Engineer: This site on a Pseudomonadota toxin-activating lysine-acyltransferase mixes charged side chains, hydrophobic patches and glycine-containing loops with exposed backbone. How does a nanobody cover such a surface while satisfying its polar groups?

The target is MNQKQLLDLGRISWLWQNSELHKEWQVGAMSRYVLPAVASNQYLIIEHEGTPVAYCSWALFDEQAESEYVVDPASLSPQRWNCGERLWFIDWISPFNPRFTWMLRAELNNRFPGYLARAMRVKKTTDKARIASFSGKGLSREESHALRRQYFADMVEGVQEVQQAGADINVHTISG

The starting nanobody is EVQLVESGGGLVQAGGSLRLSCVASGITIRDFHTAWYRQPPGNERDWVATILSSRTVYADSVKGRFTVSRDNAKNTLYLQMNSLEPEDTATYYCWDILYDIWGQGTLVTVSS

Modelled complex:
């Protein structure tokens, strides 16, 4: 950990405490969801007037890591953050103003114009997972549609293989 | 320590071809997470192509004319540019998305 990385951990911790989703999480959860992203430079912080206002981290999965993450997000290990080309947003915090969400999206589109990104939302009351998709600006409508179909089919097949171990999840794709 | 070095730029007439190279040192060029960008004189950088292990994605303005390839043994990416137009005049950069590292660029000038 260099000084910039330590500073960024502080900035991310600031955003975590301001997030309704994250504020009750144990500090130990950062070892799974934050430290790998910072160590691999797979995150982005938006600042406004010197204050952190938005944060996103991402992983780049192969098919196996994607399926395992969808079945159990707590299975995510440091080695899986960069093992393939399938872009997933792991953490996303923008608690203040919608314009900061737009700034974060714009920066991510500049970085990932050729990707179809995904993110997982789990409903607390039903344990259902919902998966949102985000098309990079460099993908045509036809390319984006083809990738959505391919990734959905791959994920259904991969989740079924993981579910032979007794895990039960419902996969639902949400277009971004 | 980690460096990307572009080469192969030069002056070419419209309709001509050039092949650019991007040599990596201090890192292994992976099958994915690398891109080509270009910066026309006086303008912002524009995305050209993204290279992934299973597919390559091109900007609409270069589809059918530009092709990316890779030589893992030489740790090198190539950008083959055909049917060049004056609008393709720019400094071309390779970029490693993961390390957020840019090369120094190589200038391509396309004359009419």

Analyst: All structures and binding outcomes here are computed, not measured. Numbering runs sequentially along each chain, with no antibody scheme. Each mutant is compared with the parent, the best design so far. Edits are always in the binder and come in pairs, so their separate effects are uncertain.

Engineer: What does F32H+R55W do, in CDR1 and CDR2?

Analyst: Predicted binding is greatly reduced, and no reliable pose emerges. F32 has no stable target contact, but R55 hydrogen-bonds to the target's G114 backbone and packs against its L147. A rigid tryptophan probably cannot reproduce arginine's combination of a flexible stem and a polar tip.

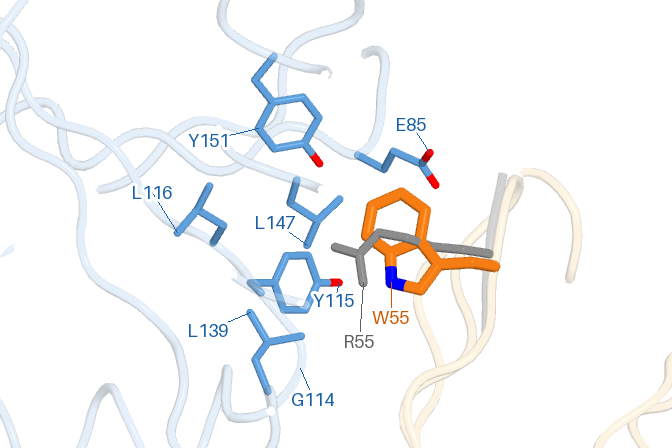
R55W beside target G114, Y115 and L147, with the old side chain gray, the new one orange and target residues blue. Each close-up shows one of several predicted models, with close polar atoms joined by dashes; the description keeps to bonds found in a majority of the models.

Engineer: And F32M+S54F, in the same loops?

Analyst: It is predicted to bind far worse, with its placement uncertain. The parent's S54 hydrogen-bonds to target E85 through both backbone and side chain. Phenylalanine removes the hydroxyl and adds bulk beside a carboxylate, a plausible cost, though M32 may contribute.

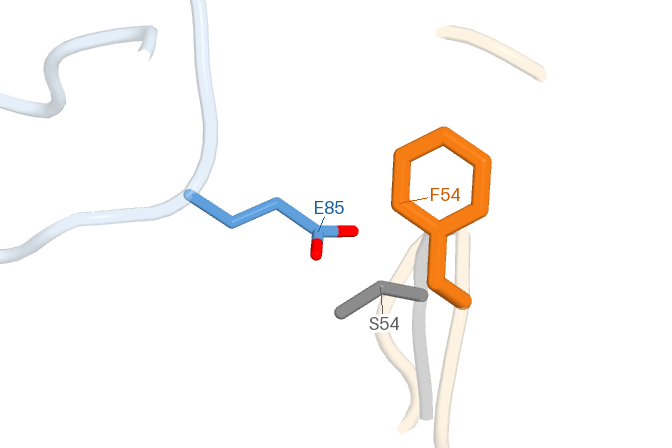
S54F next to target E85.

Engineer: What about I97V+L98V in CDR3?

Analyst: Predicted affinity increases, and this becomes the parent. I97 packs against target R111, F112 and Y115, with a backbone hydrogen bond to R111, whereas V97 keeps only the F112 packing. Position 98 moves from target Q42 to N82, and binder L52 gains contact with target E85. Smaller side chains may help the loop settle, but the contacts do not clearly explain the gain.

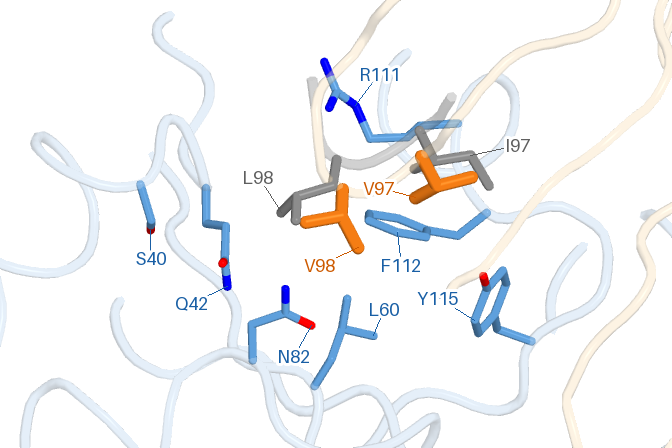
I97V+L98V among target Q42, N82, R111, F112 and Y115.

Engineer: How does S53I+V57A fare in CDR2?

Analyst: Predicted binding is essentially unchanged, so the parent stays. I53 gives up serine's side-chain hydrogen bond to target E85, keeps the backbone one, and packs against G84 and E85. V57 covers target G114 and L139, while alanine only grazes G114, which binder W47 now contacts. Gains and losses may cancel.

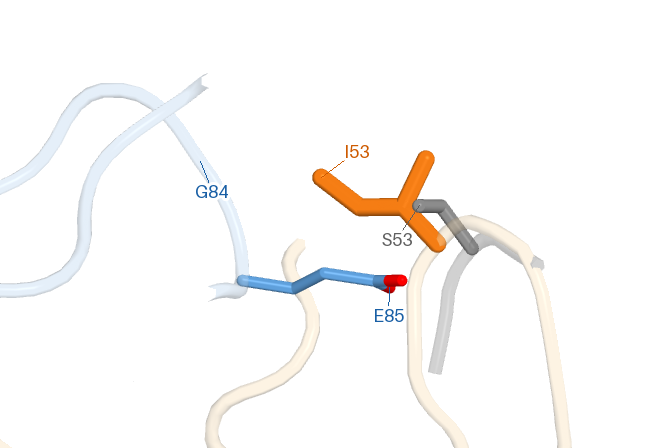
S53I with target G84 and E85.

Engineer: Staying in that loop, S53N+R55M?

Analyst: Predicted affinity decreases sharply, leaving no dependable model of the complex. Methionine could mimic R55's packing against target L147, but not its hydrogen bond to G114. Asparagine also changes the reach of the polar group facing target E85. Either could matter.

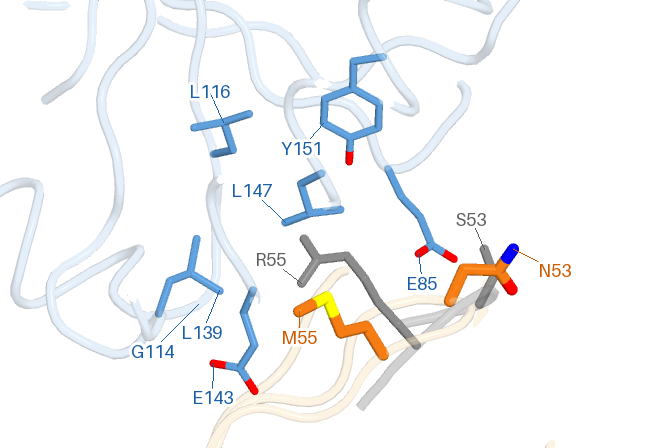
S53N+R55M near target E85, G114 and L147.

Engineer: What happens with F32M+S53D?

Analyst: This mutant is predicted to bind worse. M32 loses only a glancing contact with target N82. D53 retains the backbone hydrogen bond to target E85 but replaces a donating hydroxyl with a negative charge beside that glutamate, so repulsion is the likely explanation.

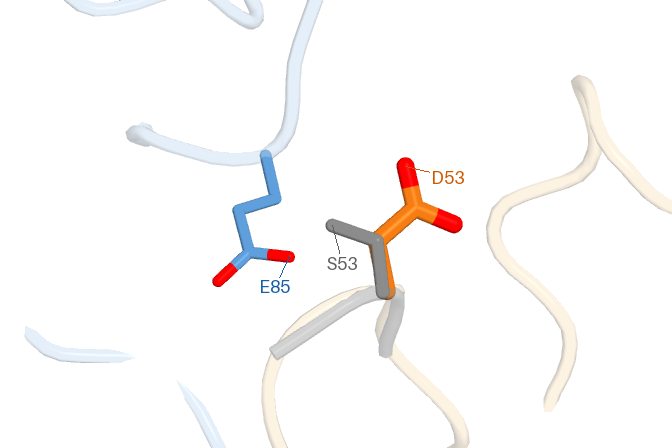
S53D alongside target E85.

Engineer: And L52I+S54R, both in CDR2?

Analyst: Predicted binding is reduced. I52 keeps leucine's packing against target E85 and Y115 and adds G114. Arginine might seem a natural partner for E85, yet R54 finds no lasting contact, and the hydrogen bonds from both S53 and S54 disappear. The fit seems to depend more on geometry than on opposite charge.

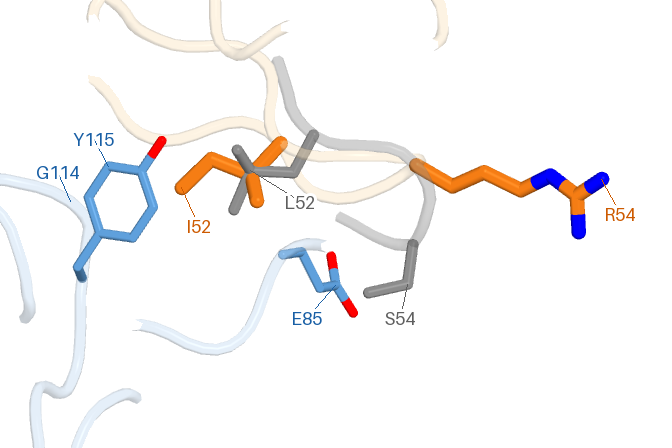
L52I+S54R with target E85, G114 and Y115.

Engineer: What about H33R+S53I, spanning CDR1 and CDR2?

Analyst: Predicted binding is improved, making this the new parent. R33 keeps histidine's hydrogen bond to the target's G84 backbone and trades contacts with L60, E85 and Y115 for a hydrogen bond to N82. I53 again packs against target G84 and E85. Binder T50 gains a hydrogen bond to the target's P113 backbone, while binder D100 loses its salt bridge to target R111. S53I has appeared only with other edits, so I cannot divide the credit.

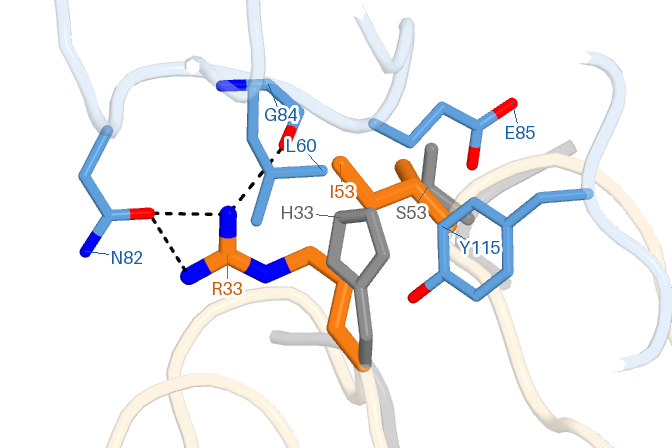
H33R+S53I around target L60, N82, G84, E85 and Y115.

Engineer: On that parent, what does S54R+R55Q do?

Analyst: It brings a large decrease in predicted affinity. R54 leaves target E85 for salt bridges with E63 and D154, but lies near the like-charged R86. Q55 loses the bond to target G114 and only brushes L147 and Q150. Binder R33 and T50 also lose their bonds to the target backbone, which the new salt bridges apparently cannot offset.

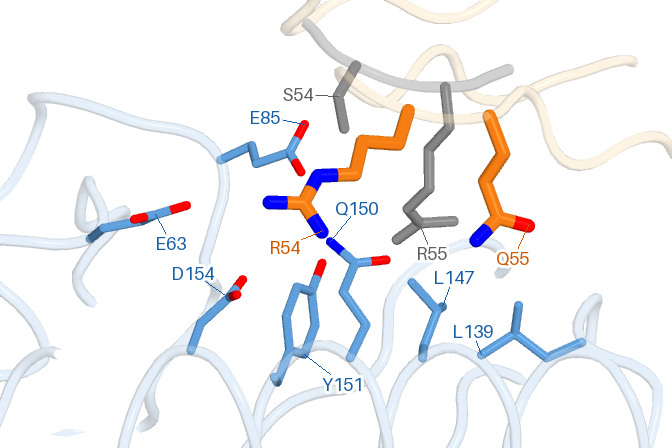
S54R+R55Q amid target E63, E85, L147, Q150 and D154.

Engineer: How about R33M+S54N?

Analyst: It is predicted to bind much worse, and its pose is unresolved. Methionine cannot make R33's hydrogen bonds to target N82 and G84. Asparagine is polar, but may be too long to stand in for S54 at target E85.

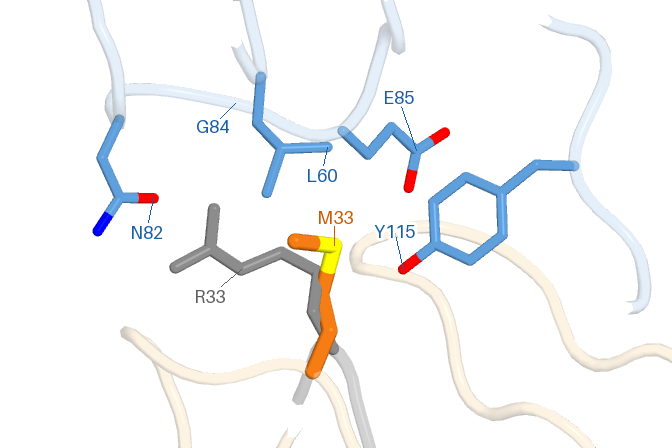
R33M laid onto the earlier design's pose, near target N82, G84 and E85.

Engineer: What comes of L52G+V97A, in CDR2 and CDR3?

Analyst: Predicted binding is heavily reduced, with no trustworthy pose. In this parent, L52 rests against target Y115, and V97 against R111 and F112. Both edits remove hydrophobic surface, probably leaving those aromatic rings poorly covered, and glycine may loosen CDR2.

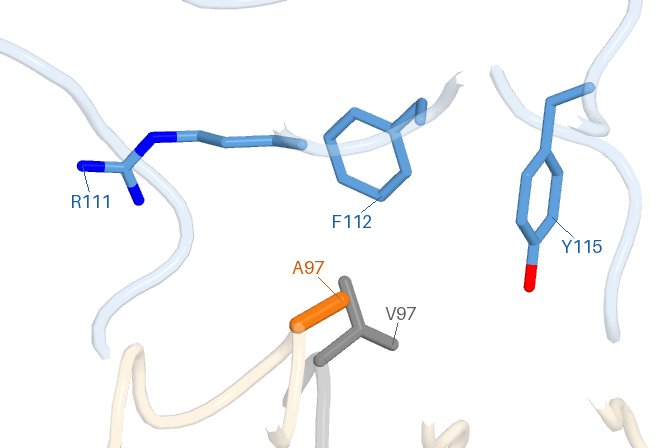
V97A facing target R111, F112 and Y115.

Engineer: And glycines in CDR1 and CDR2, R30G+S54G?

Analyst: Predicted affinity decreases markedly. Position 30 has no persistent target contact either way, but G54 lets go of target E85. Binder R33 and T50 lose their hydrogen bonds, while F32 now meets target G84, E85 and Y115. That rearrangement suggests S54 helps hold the loops in register, although either glycine could add flexibility.

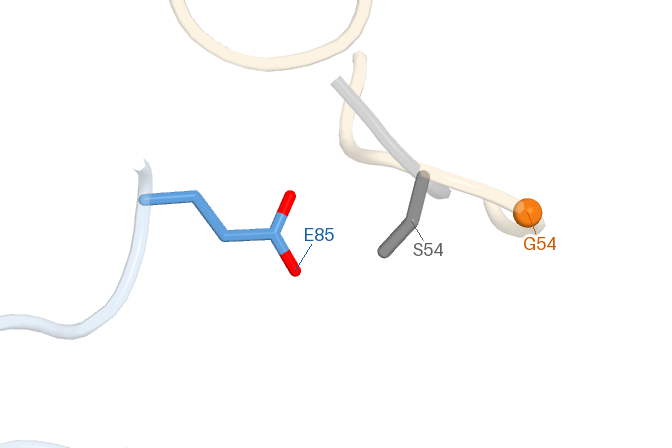
S54G beside target E85.

Engineer: What is the result for R30M+R55N?

Analyst: Far worse predicted binding, without a credible pose. R30 lacks a regular target partner, so suspicion falls on position 55. Asparagine can donate hydrogen bonds, but is probably too short to reach the target's G114 backbone while lying against L147.

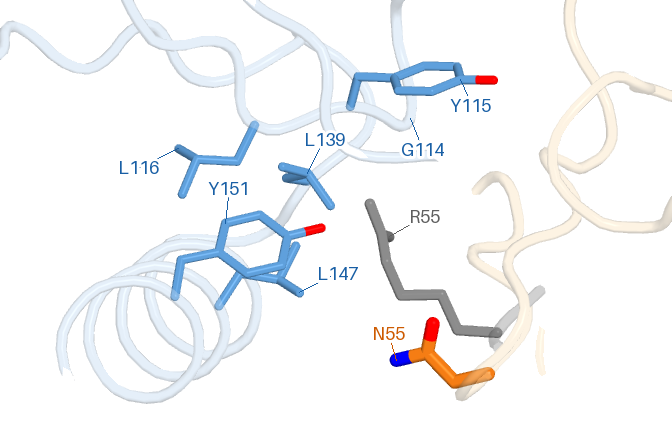
R55N with target G114, Y115 and L147.

Engineer: And L52P+V98T?

Analyst: Predicted binding is severely reduced, and the binder's position is unclear. Proline removes L52's reach toward target Y115, along with a backbone NH, and may distort CDR2. V98 only skims target S40, N41, L60 and N82, so the similarly shaped threonine seems the milder edit.

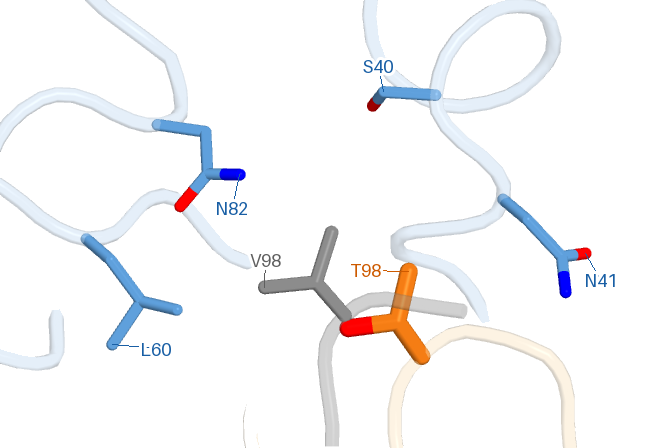
V98T near target S40, N41, L60 and N82.

Engineer: What about adding aromatics with L52F+D100Y?

Analyst: The mutant is predicted to bind worse. F52 extends leucine's contact with target Y115 to E85 and G114, and Y100 in CDR3 packs against target R111, as aspartate does. However, binder T50 loses its packing with target Y115, and I53 with G84. The larger ring may displace its neighbours.

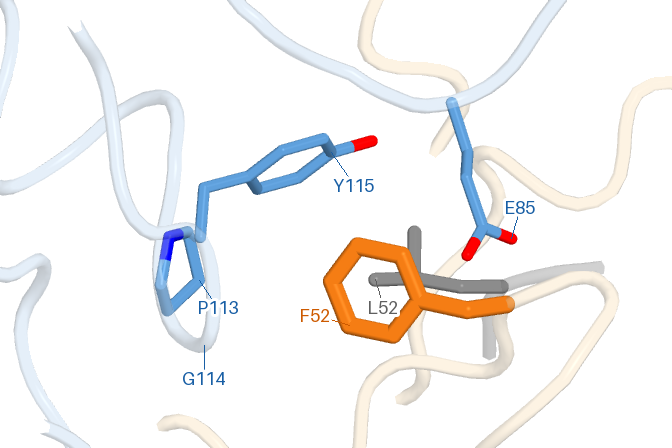
L52F among target E85, P113, G114 and Y115.

Engineer: How does T50R+I53L turn out in CDR2?

Analyst: Predicted affinity decreases steeply, and no pose is convincing. T50 sits against target P113 and Y115, hydrogen-bonding to the P113 backbone, where arginine is probably too large. Leucine also moves I53's branch point, which could alter packing against target G84 and E85.

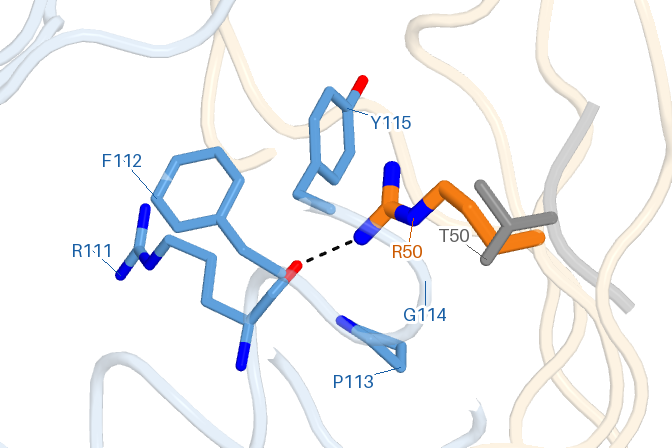
T50R with target P113, G114 and Y115.

Engineer: What does R33Q+Y99R do, in CDR1 and CDR3?

Analyst: It is predicted to bind better and takes over as parent. Q33 keeps the bond to the target's G84 backbone, gives up N82, hydrogen-bonds to Y115 and packs against E85, much like the original histidine. Y99 only grazes target N41, and R99 has no settled contact. Binder Y37 and W95 gain packing with target P113, and W47 with K137, while T50 loses packing with Y115, and V97 with R111. The shorter glutamine may permit closer seating, though R99 could contribute indirectly.

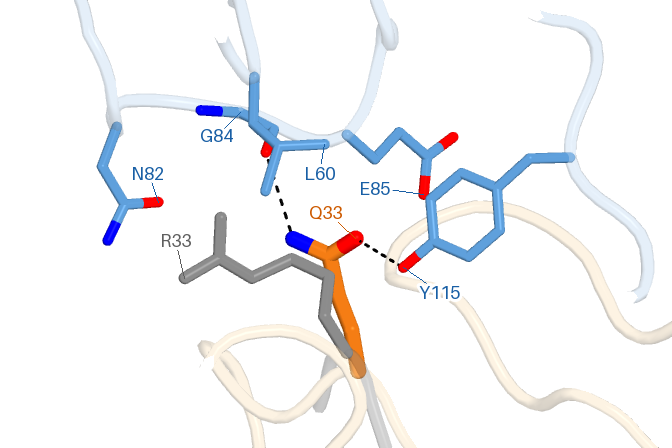
R33Q surrounded by target L60, N82, G84, E85 and Y115.

Engineer: And A35I+T50L, in CDR1 and CDR2?

Analyst: Predicted binding is reduced. I35 packs against target P113, which alanine scarcely reaches, but binder Y37 and W95 lose their contact with that proline. L50 shifts to target G114 and Y115 and cannot make threonine's hydrogen bond to P113. Extra bulk seems to disrupt an existing fit.

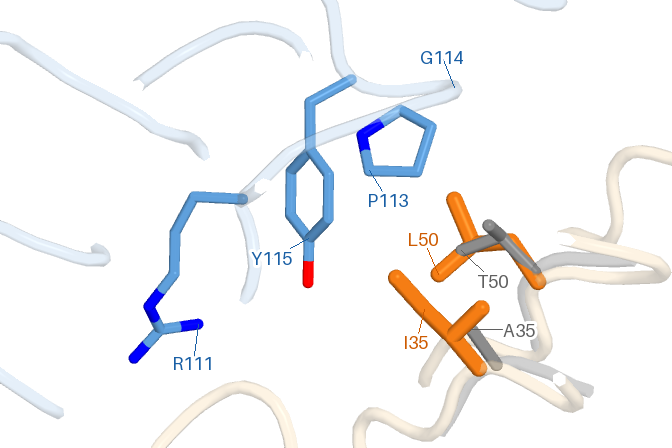
A35I+T50L around target R111, P113, G114 and Y115.

Engineer: Which design is best overall?

Analyst: The one carrying H33Q+S53I+I97V+L98V+Y99R relative to the start. It is predicted to bind far better than the starting nanobody, with a confidently modelled interface.

Its sequence is EVQLVESGGGLVQAGGSLRLSCVASGITIRDFQTAWYRQPPGNERDWVATILISRTVYADSVKGRFTVSRDNAKNTLYLQMNSLEPEDTATYYCWDVVRDIWGQGTLVTVSS

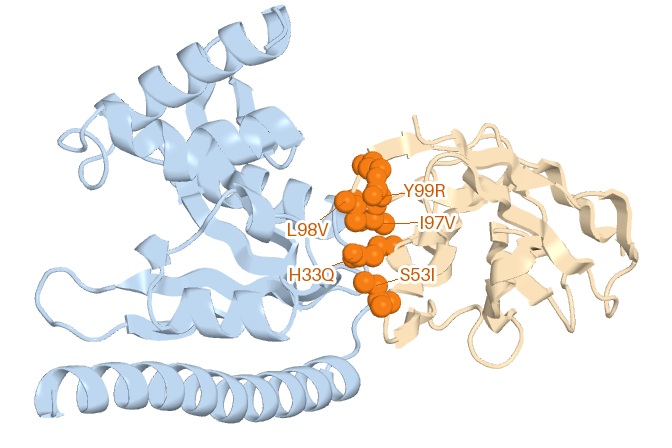
The final complex, with the target pale blue, the binder pale orange and side chains differing from the start as orange spheres.

Engineer: So what does this target want from a binder?

Analyst: The predictions favor well-placed hydrogen bonds surrounded by compact packing. At the target's G84 and E85, that means a polar donor such as glutamine at binder position 33, isoleucine at 53 with its backbone bond intact, and serine at 54. Binder R55 supplies both a donor for target G114 and a long stem against L147. Every mutant replacing S54 or R55 is predicted to bind worse, though each carries another edit.

Around target P113, the models favor small residues at binder positions 35 and 50, with threonine's hydroxyl at 50, leaving room for Y37, W47 and W95. Medium-sized hydrophobic side chains suit the rest: binder L52 and V97 cover target Y115 and F112, V57 meets G114 and L139, and V98 meets L60. Framework K63 forms a salt bridge with target E143, though no edit tests it.

The predictions argue against negative charge beside target E85, extra bulk at binder positions 50, 52 and 54, glycine or proline in this part of CDR2, and new contacts that cost existing hydrogen bonds to the target's backbone.